# Fitting a nanobody to a Nocardioides simplex lipoprotein

The target is a lipoprotein from Nocardioides simplex, or possibly one domain of it: MTVTTRRSGLRNAALLLAFSALAAGCAGNDEEATVAGATVLIATGALDGESDVMVSGVVEKIGDCLGIKVEQTTYPLIWPRDAKVEDARVSLDDTSFGIGDELSGGGAFLPEPYPSQAPDIPEGCRSATGEVVLLSQLK

The starting binder is a nanobody: QVQLVESGGGLVRTGGSLRLSCAASGSISSNSIWKWYRQAPGLQREWIATIVSSNLQFYASSVEGRFTGSRENEETVYLYLNNLEPEDTAVYYCEVRDLSKGVSYWGQGTQVTVSS

Predicted structure:
């Protein structure tokens, strides 16, 4: 059951108790968007520029997260804030991606401790190197 | 084989500033990513900055707002250290990952010492 509102008008009608979806959204029970059961990681801050560094790979799962396989290593993949998850795919600009699709764009490899633009990375999604790939734009 | 050379370290007082340089002694592809790390005595090496382009850099929270990186050209990056504190005392290292070759190069480090 969802959060209870205890305000106004109804008092107990629907109540109970369902509180503050926003608090729930922060506490690791975020009903986050998924692709084929994998959590899609979305940047928490805007990027001020584009990357001159090209990252290319294949969209794959890494643990319970959506990632990208670059050569022999799969990394958690952080999508720009304007990415959307619809119909079990990630849409960005006019392009849509699912597991197995090739992706190429400007990006960065970021080790721990992750910068403020990165969301929390679940422990089960950690790459072999501890790095994540952040996508800044498609190319 | 490419070698990286860090320079610009030294002794400064709390609140002081330094500019570190990292220069490659060979060809690095344009598709490369540059990072700065530091290692304080008795601690593990920690990442502090990733320089992707002149307009896109990422920083660890411990240095964000005080350190600024810039890319001079394909073979040289800088790290400006401002408002230094004794806790910033460390050997500073750079790494470049050449994505076209799939390899990383590391420097030998430059010492930064911040006195009270």

The site includes an acidic target loop, A46 to V53, and a largely hydrophobic strand, G107 to L110, which leads into a proline-rich loop. Target Y75 and E131 offer polar groups near F109. The nanobody sets CDR2 against the acidic loop, CDR1 by the strand and CDR3 toward F109 and E131.

Every structure here is a computed model, and every outcome is a prediction drawn from such models. Each round mutates the template, meaning the best binder so far. Residues are numbered sequentially, not by an antibody scheme.

## The acidic groups around the site

What happens when S54→W, Q57→R and L99→R enter together? The result is a large predicted gain, and this design becomes the template. Binder positions 54 and 57 previously had no lasting contact. Now W54 lies against target D52, while R57 forms a salt bridge and a backbone hydrogen bond with target D48. Binder L99 touched target V53 and F109; arginine keeps F109 and adds a hydrogen bond to Y75 and a salt bridge to E131.

Positive charge plausibly suits this acidic surface, but the pose also shifts, and this round cannot apportion the credit.

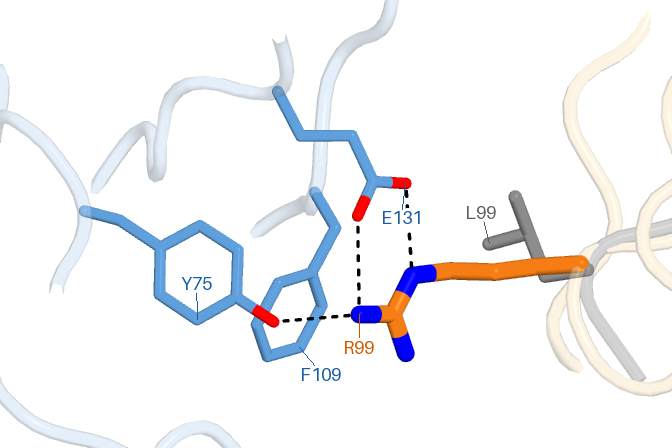
L99→R beside target Y75, F109 and E131, with the old binder laid onto the new pose, the old side chain gray, the new one orange and target residues blue. In every panel, a dashed line is a polar contact in that particular model; the discussion ignores those that don't recur across predictions.

## CDR2 along the acidic loop

How does the template take V52→H? It scores far below the template. Binder V52 rests on target A108, and with histidine there the model finds no reliable placement for the nanobody. A larger, polar ring may fit poorly in a space suited to valine.

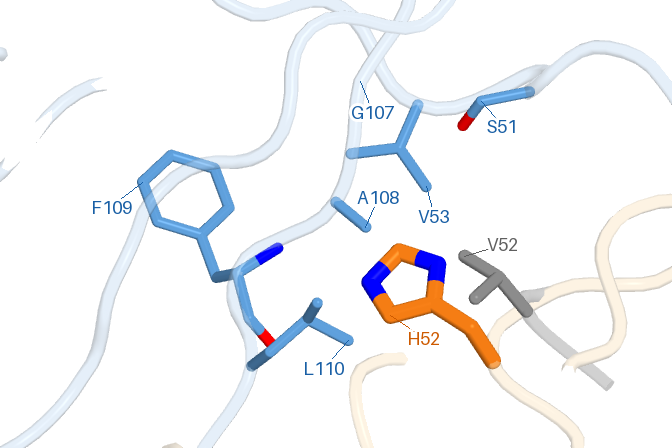
V52→H among target S51, V53 and the strand from G107 to L110.

What do L56→W, R57→L and Y59→R do as a set? They are predicted to destabilize the complex greatly. Binder W56 spreads onto target G107, A108 and L134 but leaves L47, which leucine touched. L57 gives up the salt bridge and backbone bond to target D48, although R59 forms its own bridge to that residue. Binder W54 also stops resting on target D52. A broader footprint and a relocated charge apparently do not replace the earlier fit.

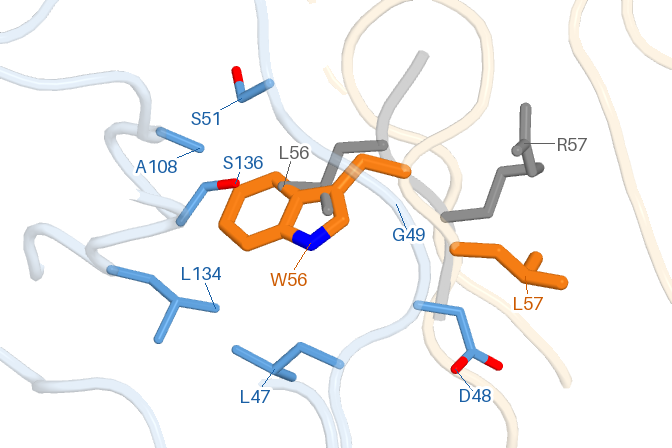
L56→W and R57→L with target L47, D48, S51, A108, L134 and S136.

And if V52→H comes with S53→G? The pair brings a large predicted loss. This time the histidine can be placed, against target V53 and A108. Glycine drops the serine's hydrogen bond to target D52, and across the interface binder R99 loses its bond to target Y75. Given its result alone, histidine is the likelier cause.

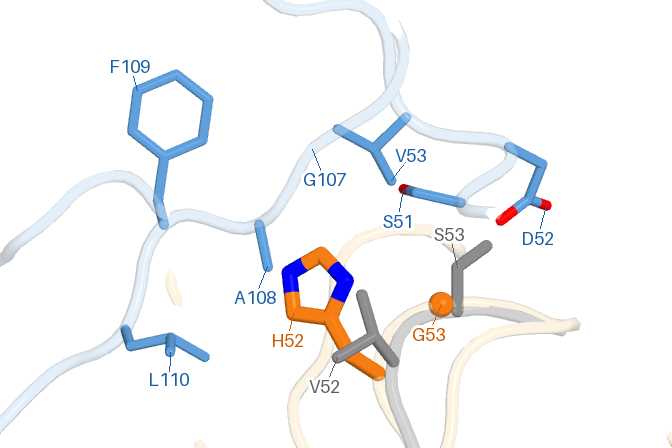
V52→H and S53→G near target S51, D52, V53 and A108.

What does S53→G do by itself? It is predicted to stabilize the complex and joins the template. The hydrogen bond to target D52 disappears, and glycine makes no persistent contact in its place. The pose shifts, bringing binder I33 onto target P111 and moving binder W47 from target P115 to P113. The local contacts do not explain the gain; perhaps glycine's flexibility lets CDR2 settle differently.

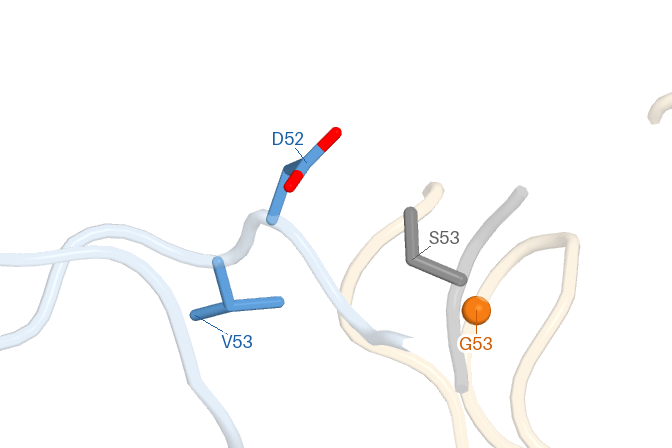
S53→G next to target D52 and V53.

## The strand and the acidic groups on either side

How do I33→L and R97→Y fare together? They score above the template, and both are carried forward. Binder residue 33 moves from target P111 to L110, a hydrophobic match for leucine. R97 had no stable partner in the template, whereas tyrosine lays its ring on target P111 and hydrogen-bonds to E131. As the pose adjusts, binder V52 meets target V53 and A108. Either mutation, or both, could be responsible.

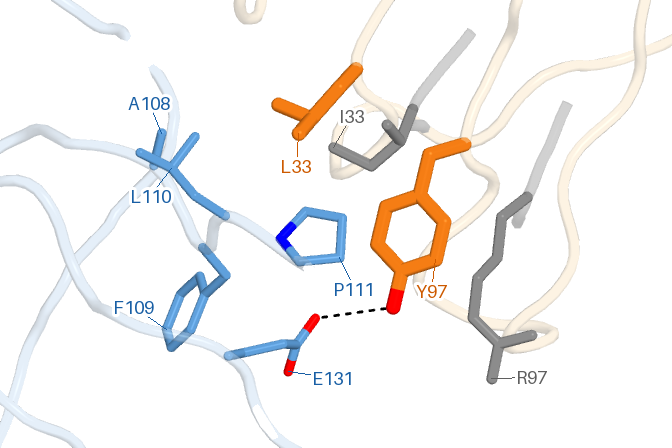
I33→L and R97→Y with target A108 to P111 and E131.

What follows from V52→R, W54→Y and R99→L? A large predicted loss follows, with no dependable pose to inspect. The set removes the valine touching target V53 and A108, the tryptophan on target D52 and the arginine paired with target E131. As with histidine, a bulky polar residue at binder position 52 is suspect, though it is not isolated here.

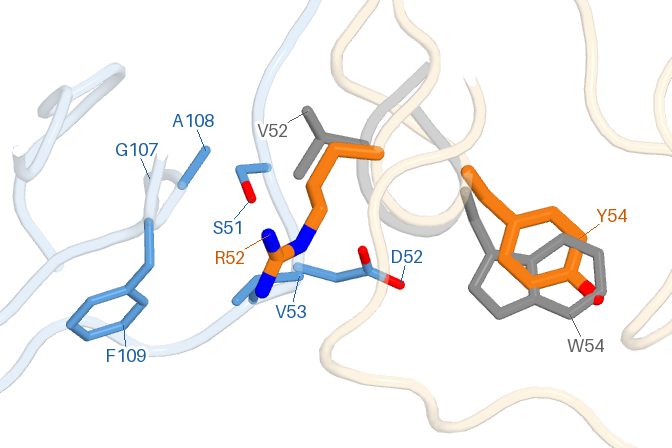
V52→R and W54→Y near target D52, V53 and A108, with the variant laid onto the earlier design's pose.

Suppose R57→Q and R99→L restore two starting residues: what then? The design falls far below the template in the prediction. Binder Q57 keeps the backbone bond to target D48 but cannot form the salt bridge. L99 still touches target F109 but loses Y75 and E131. With the other contacts unchanged, the arginines' side-chain interactions look important, at least as a pair.

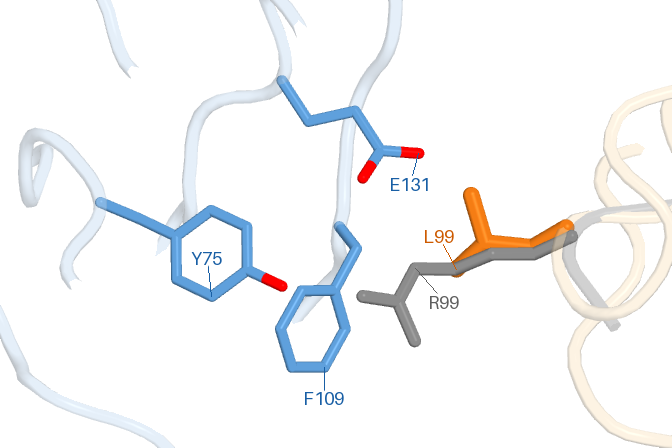
R99→L beside target Y75, F109 and E131.

What about the reversion W54→S? The prediction is essentially unchanged, and the template keeps W54. Serine preserves the backbone hydrogen bond to target D52 and replaces the ring's packing with a hydrogen bond of its own. Binder N55 and L56 lose contact with target E50 and L47, respectively, at no evident net cost. A large aromatic side chain seems optional here.

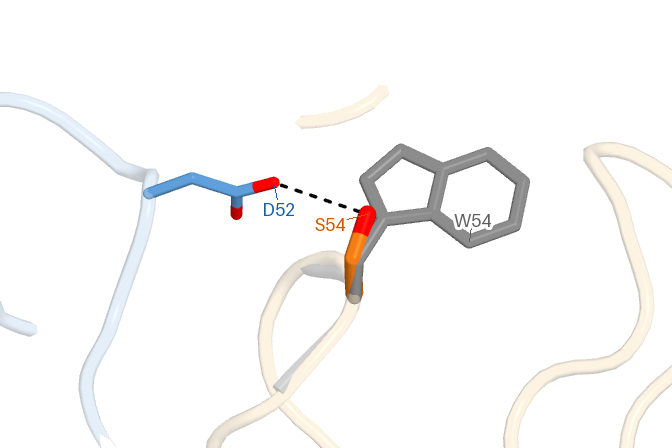
W54→S beside target D52.

## Hydrophobic surfaces and their polar rim

Where do S30→D, L56→I and F58→L leave the design? They are predicted to destabilize the complex severely. Binder residue 30 only grazes target V53 in either form. Isoleucine at 56 trades target L47 and S136 for G49 and E50. Leucine at 58 retains target P115 and Q117 but no longer reaches L47 or L134. Both CDR2 mutations thus withdraw from target L47, and lost hydrophobic packing is a reasonable explanation.

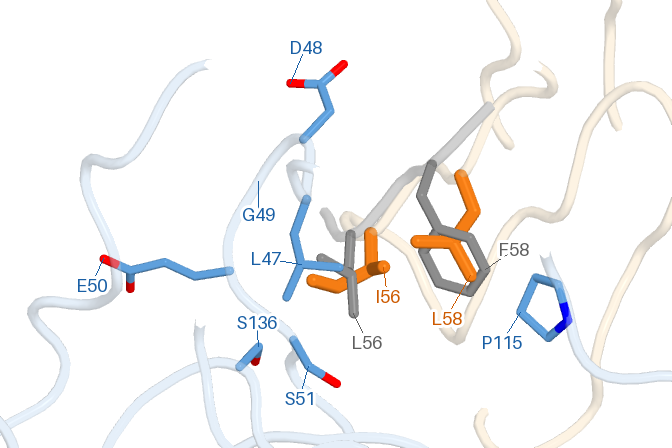
L56→I and F58→L with target L47 to S51, P115 and S136.

What is the effect of L33→M, Y97→R and R99→V? The predicted loss is large. Methionine shifts from target L110 to A108 and F109. Binder R97 takes over the bonds to target Y75 and E131 that R99 made, while V99 touches only target F109. Tyrosine's packing on target P111 goes, as does that of binder L56 on target L47. Keeping a salt bridge to target E131 is evidently not enough in this combination.

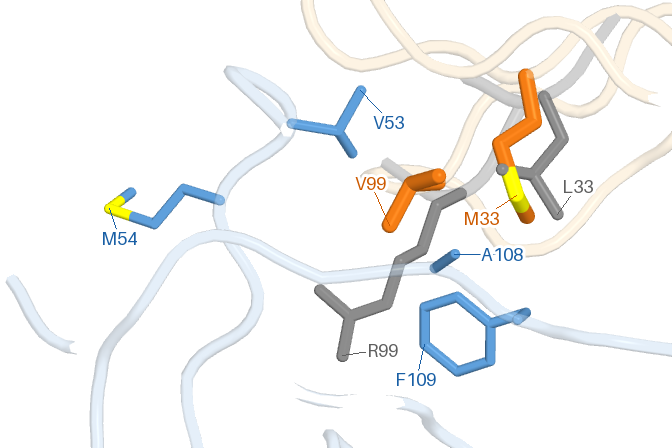
R99→V and L33→M near target V53, M54, A108 and F109, with the old binder laid onto the new pose.

How does the complex respond to F58→G alone? It scores far below the template, and no pose can be assigned with confidence. The phenylalanine ring sat among target L47, P115, Q117 and L134, linking the two loops and a strand. Glycine has no side chain to fill that space and also loosens the backbone. This suggests that binder F58 is an anchor.

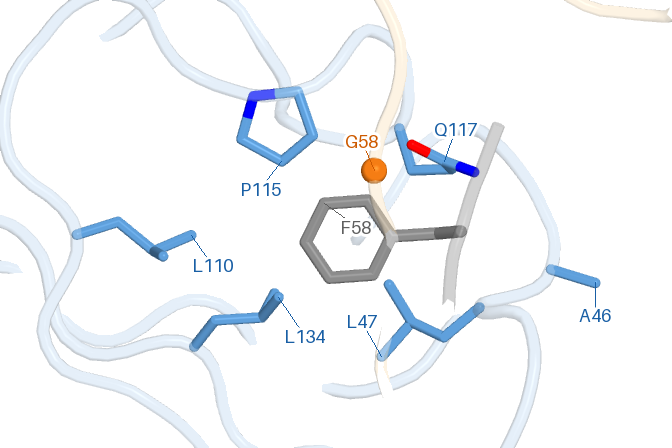
F58→G amid target A46, L47, L110, P115, Q117 and L134.

What does R99→H change? It scores about level with the template, which retains R99. Histidine stays on target F109 and hydrogen-bonds to E131, though the salt bridge and the bond to target Y75 are gone. Binder Y97 also gains packing against target E131. A polar link to that glutamate may therefore serve about as well as a full charge pair.

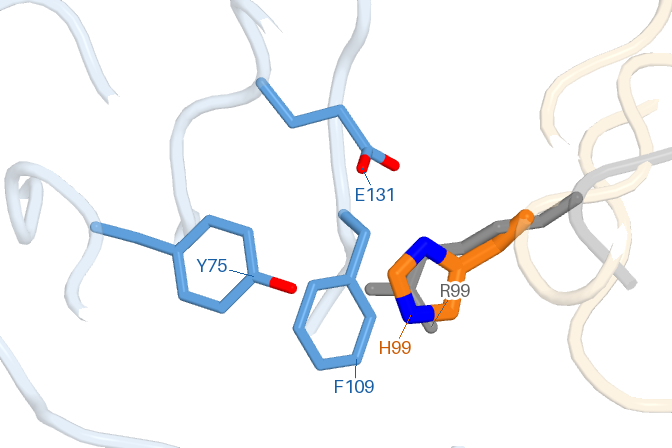
R99→H beside target Y75, F109 and E131.

What comes of combining G53→S, L56→W and Y59→K? A large loss is predicted, and the nanobody's placement is too uncertain to give contacts. The set undoes the favorable glycine, enlarges the leucine lying on target L47, S51 and S136, and replaces the tyrosine whose backbone bonds to target Q117. Tryptophan at binder 56 again accompanies a loss, but so does a basic residue at 59, so the cause stays open.

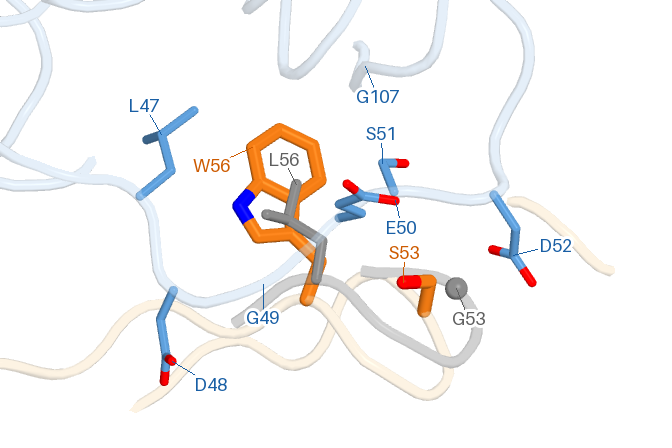
L56→W and G53→S along target L47 to D52 and G107.

How does R99→L behave on its own? It scores below the template. Leucine keeps the contact with target F109 but cannot hydrogen-bond to Y75 or E131. Since histidine is tolerated without Y75, the missing link to E131 is the likelier cost. The loss is smaller than when R57→Q accompanies it, which suggests that binder R57 makes its own contribution.

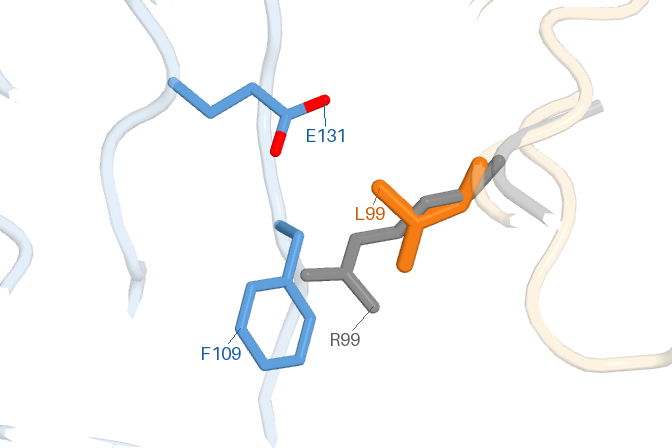
R99→L near target F109 and E131, with the old binder laid onto the new pose.

## CDR1 against the strand

What happens with L33→E and L56→I? Together they are predicted to destabilize the complex greatly. Binder residue 33 leaves target L110 for V53 and F109, bonding to the latter's backbone. Isoleucine again abandons target L47 and S136. The pose shifts, and binder W54 loses its hold on target D52. The new hydrogen bond does not appear to offset these disruptions.

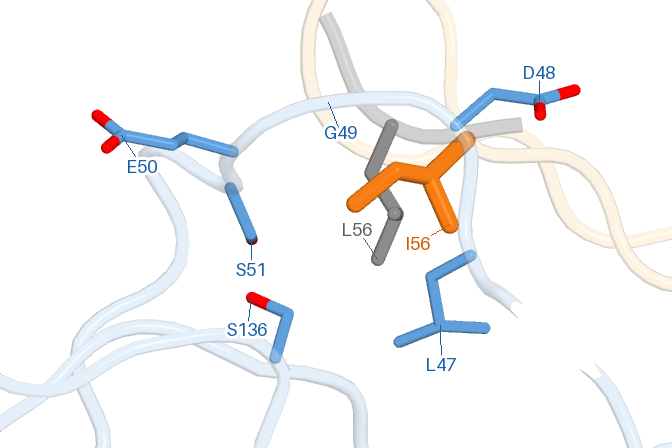
L56→I with target L47 to S51 and S136.

And what of L33→D with R99→S? This design scores far below the template. Aspartate gives up target L110 and merely brushes F109, while the short serine sustains none of arginine's contacts. Binder Y97 also loses its hydrogen bond to target E131, so both CDR3 links to that residue are gone. Making the binder more negative may add to the cost against an acidic site.

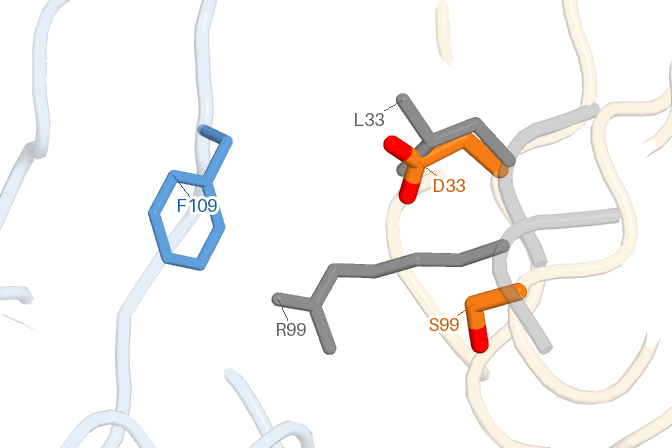
R99→S and L33→D near target F109, with the old binder laid onto the new pose.

How do S30→L, L33→E and F58→Y compare with the template? They produce a large predicted loss. Binder residue 30 remains at the margin by target V53, and Y58 touches the same target residues as phenylalanine. E33 only skims target F109, L110 and P111, where leucine had a steady contact with L110. A carboxylate on this nonpolar stretch is a plausible cause, though a penalty from tyrosine's hydroxyl cannot be excluded.

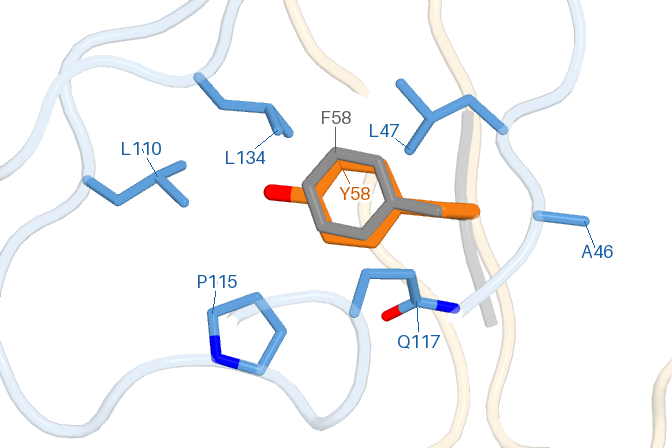
F58→Y amid target A46, L47, L110, P115, Q117 and L134.

## The whole interface

The best design carries I33→L, S53→G, S54→W, Q57→R, R97→Y and L99→R. It scores far above the starting nanobody, and its interface is modeled with confidence.

Its sequence is: QVQLVESGGGLVRTGGSLRLSCAASGSISSNSLWKWYRQAPGLQREWIATIVGWNLRFYASSVEGRFTGSRENEETVYLYLNNLEPEDTAVYYCEVYDRSKGVSYWGQGTQVTVSS

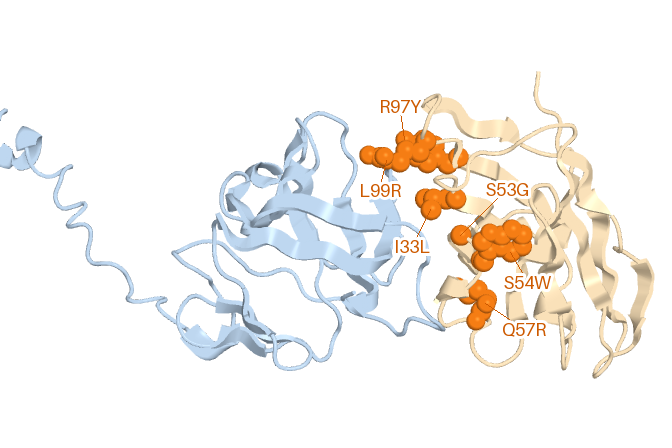
The final complex, with the target pale blue, the binder pale orange and side chains that differ from the start as orange spheres.

The predictions favor a binder that covers the target's hydrophobic surfaces and pairs with the acidic groups around them. In CDR2, that means phenylalanine at 58 among target L47, P115 and L134, a compact valine at 52 against target V53 and A108, and arginine at 57 for target D48. Glycine is preferred to serine at binder 53, while 54 accepts tryptophan or serine. In CDR3, position 99 does best with a side chain that both lies on target F109 and bonds to E131, as arginine and histidine do. Binder L33, L56 and Y97 also appear well suited, facing target L110, L47 and P111 respectively, although these positions are varied only alongside others.

The predictions argue most directly against histidine at binder 52, glycine at 58 and leucine at 99. With less certainty, because the mutations come in groups, they also disfavor acidic residues at 33, tryptophan or isoleucine at 56, and removing the positive charge at 57.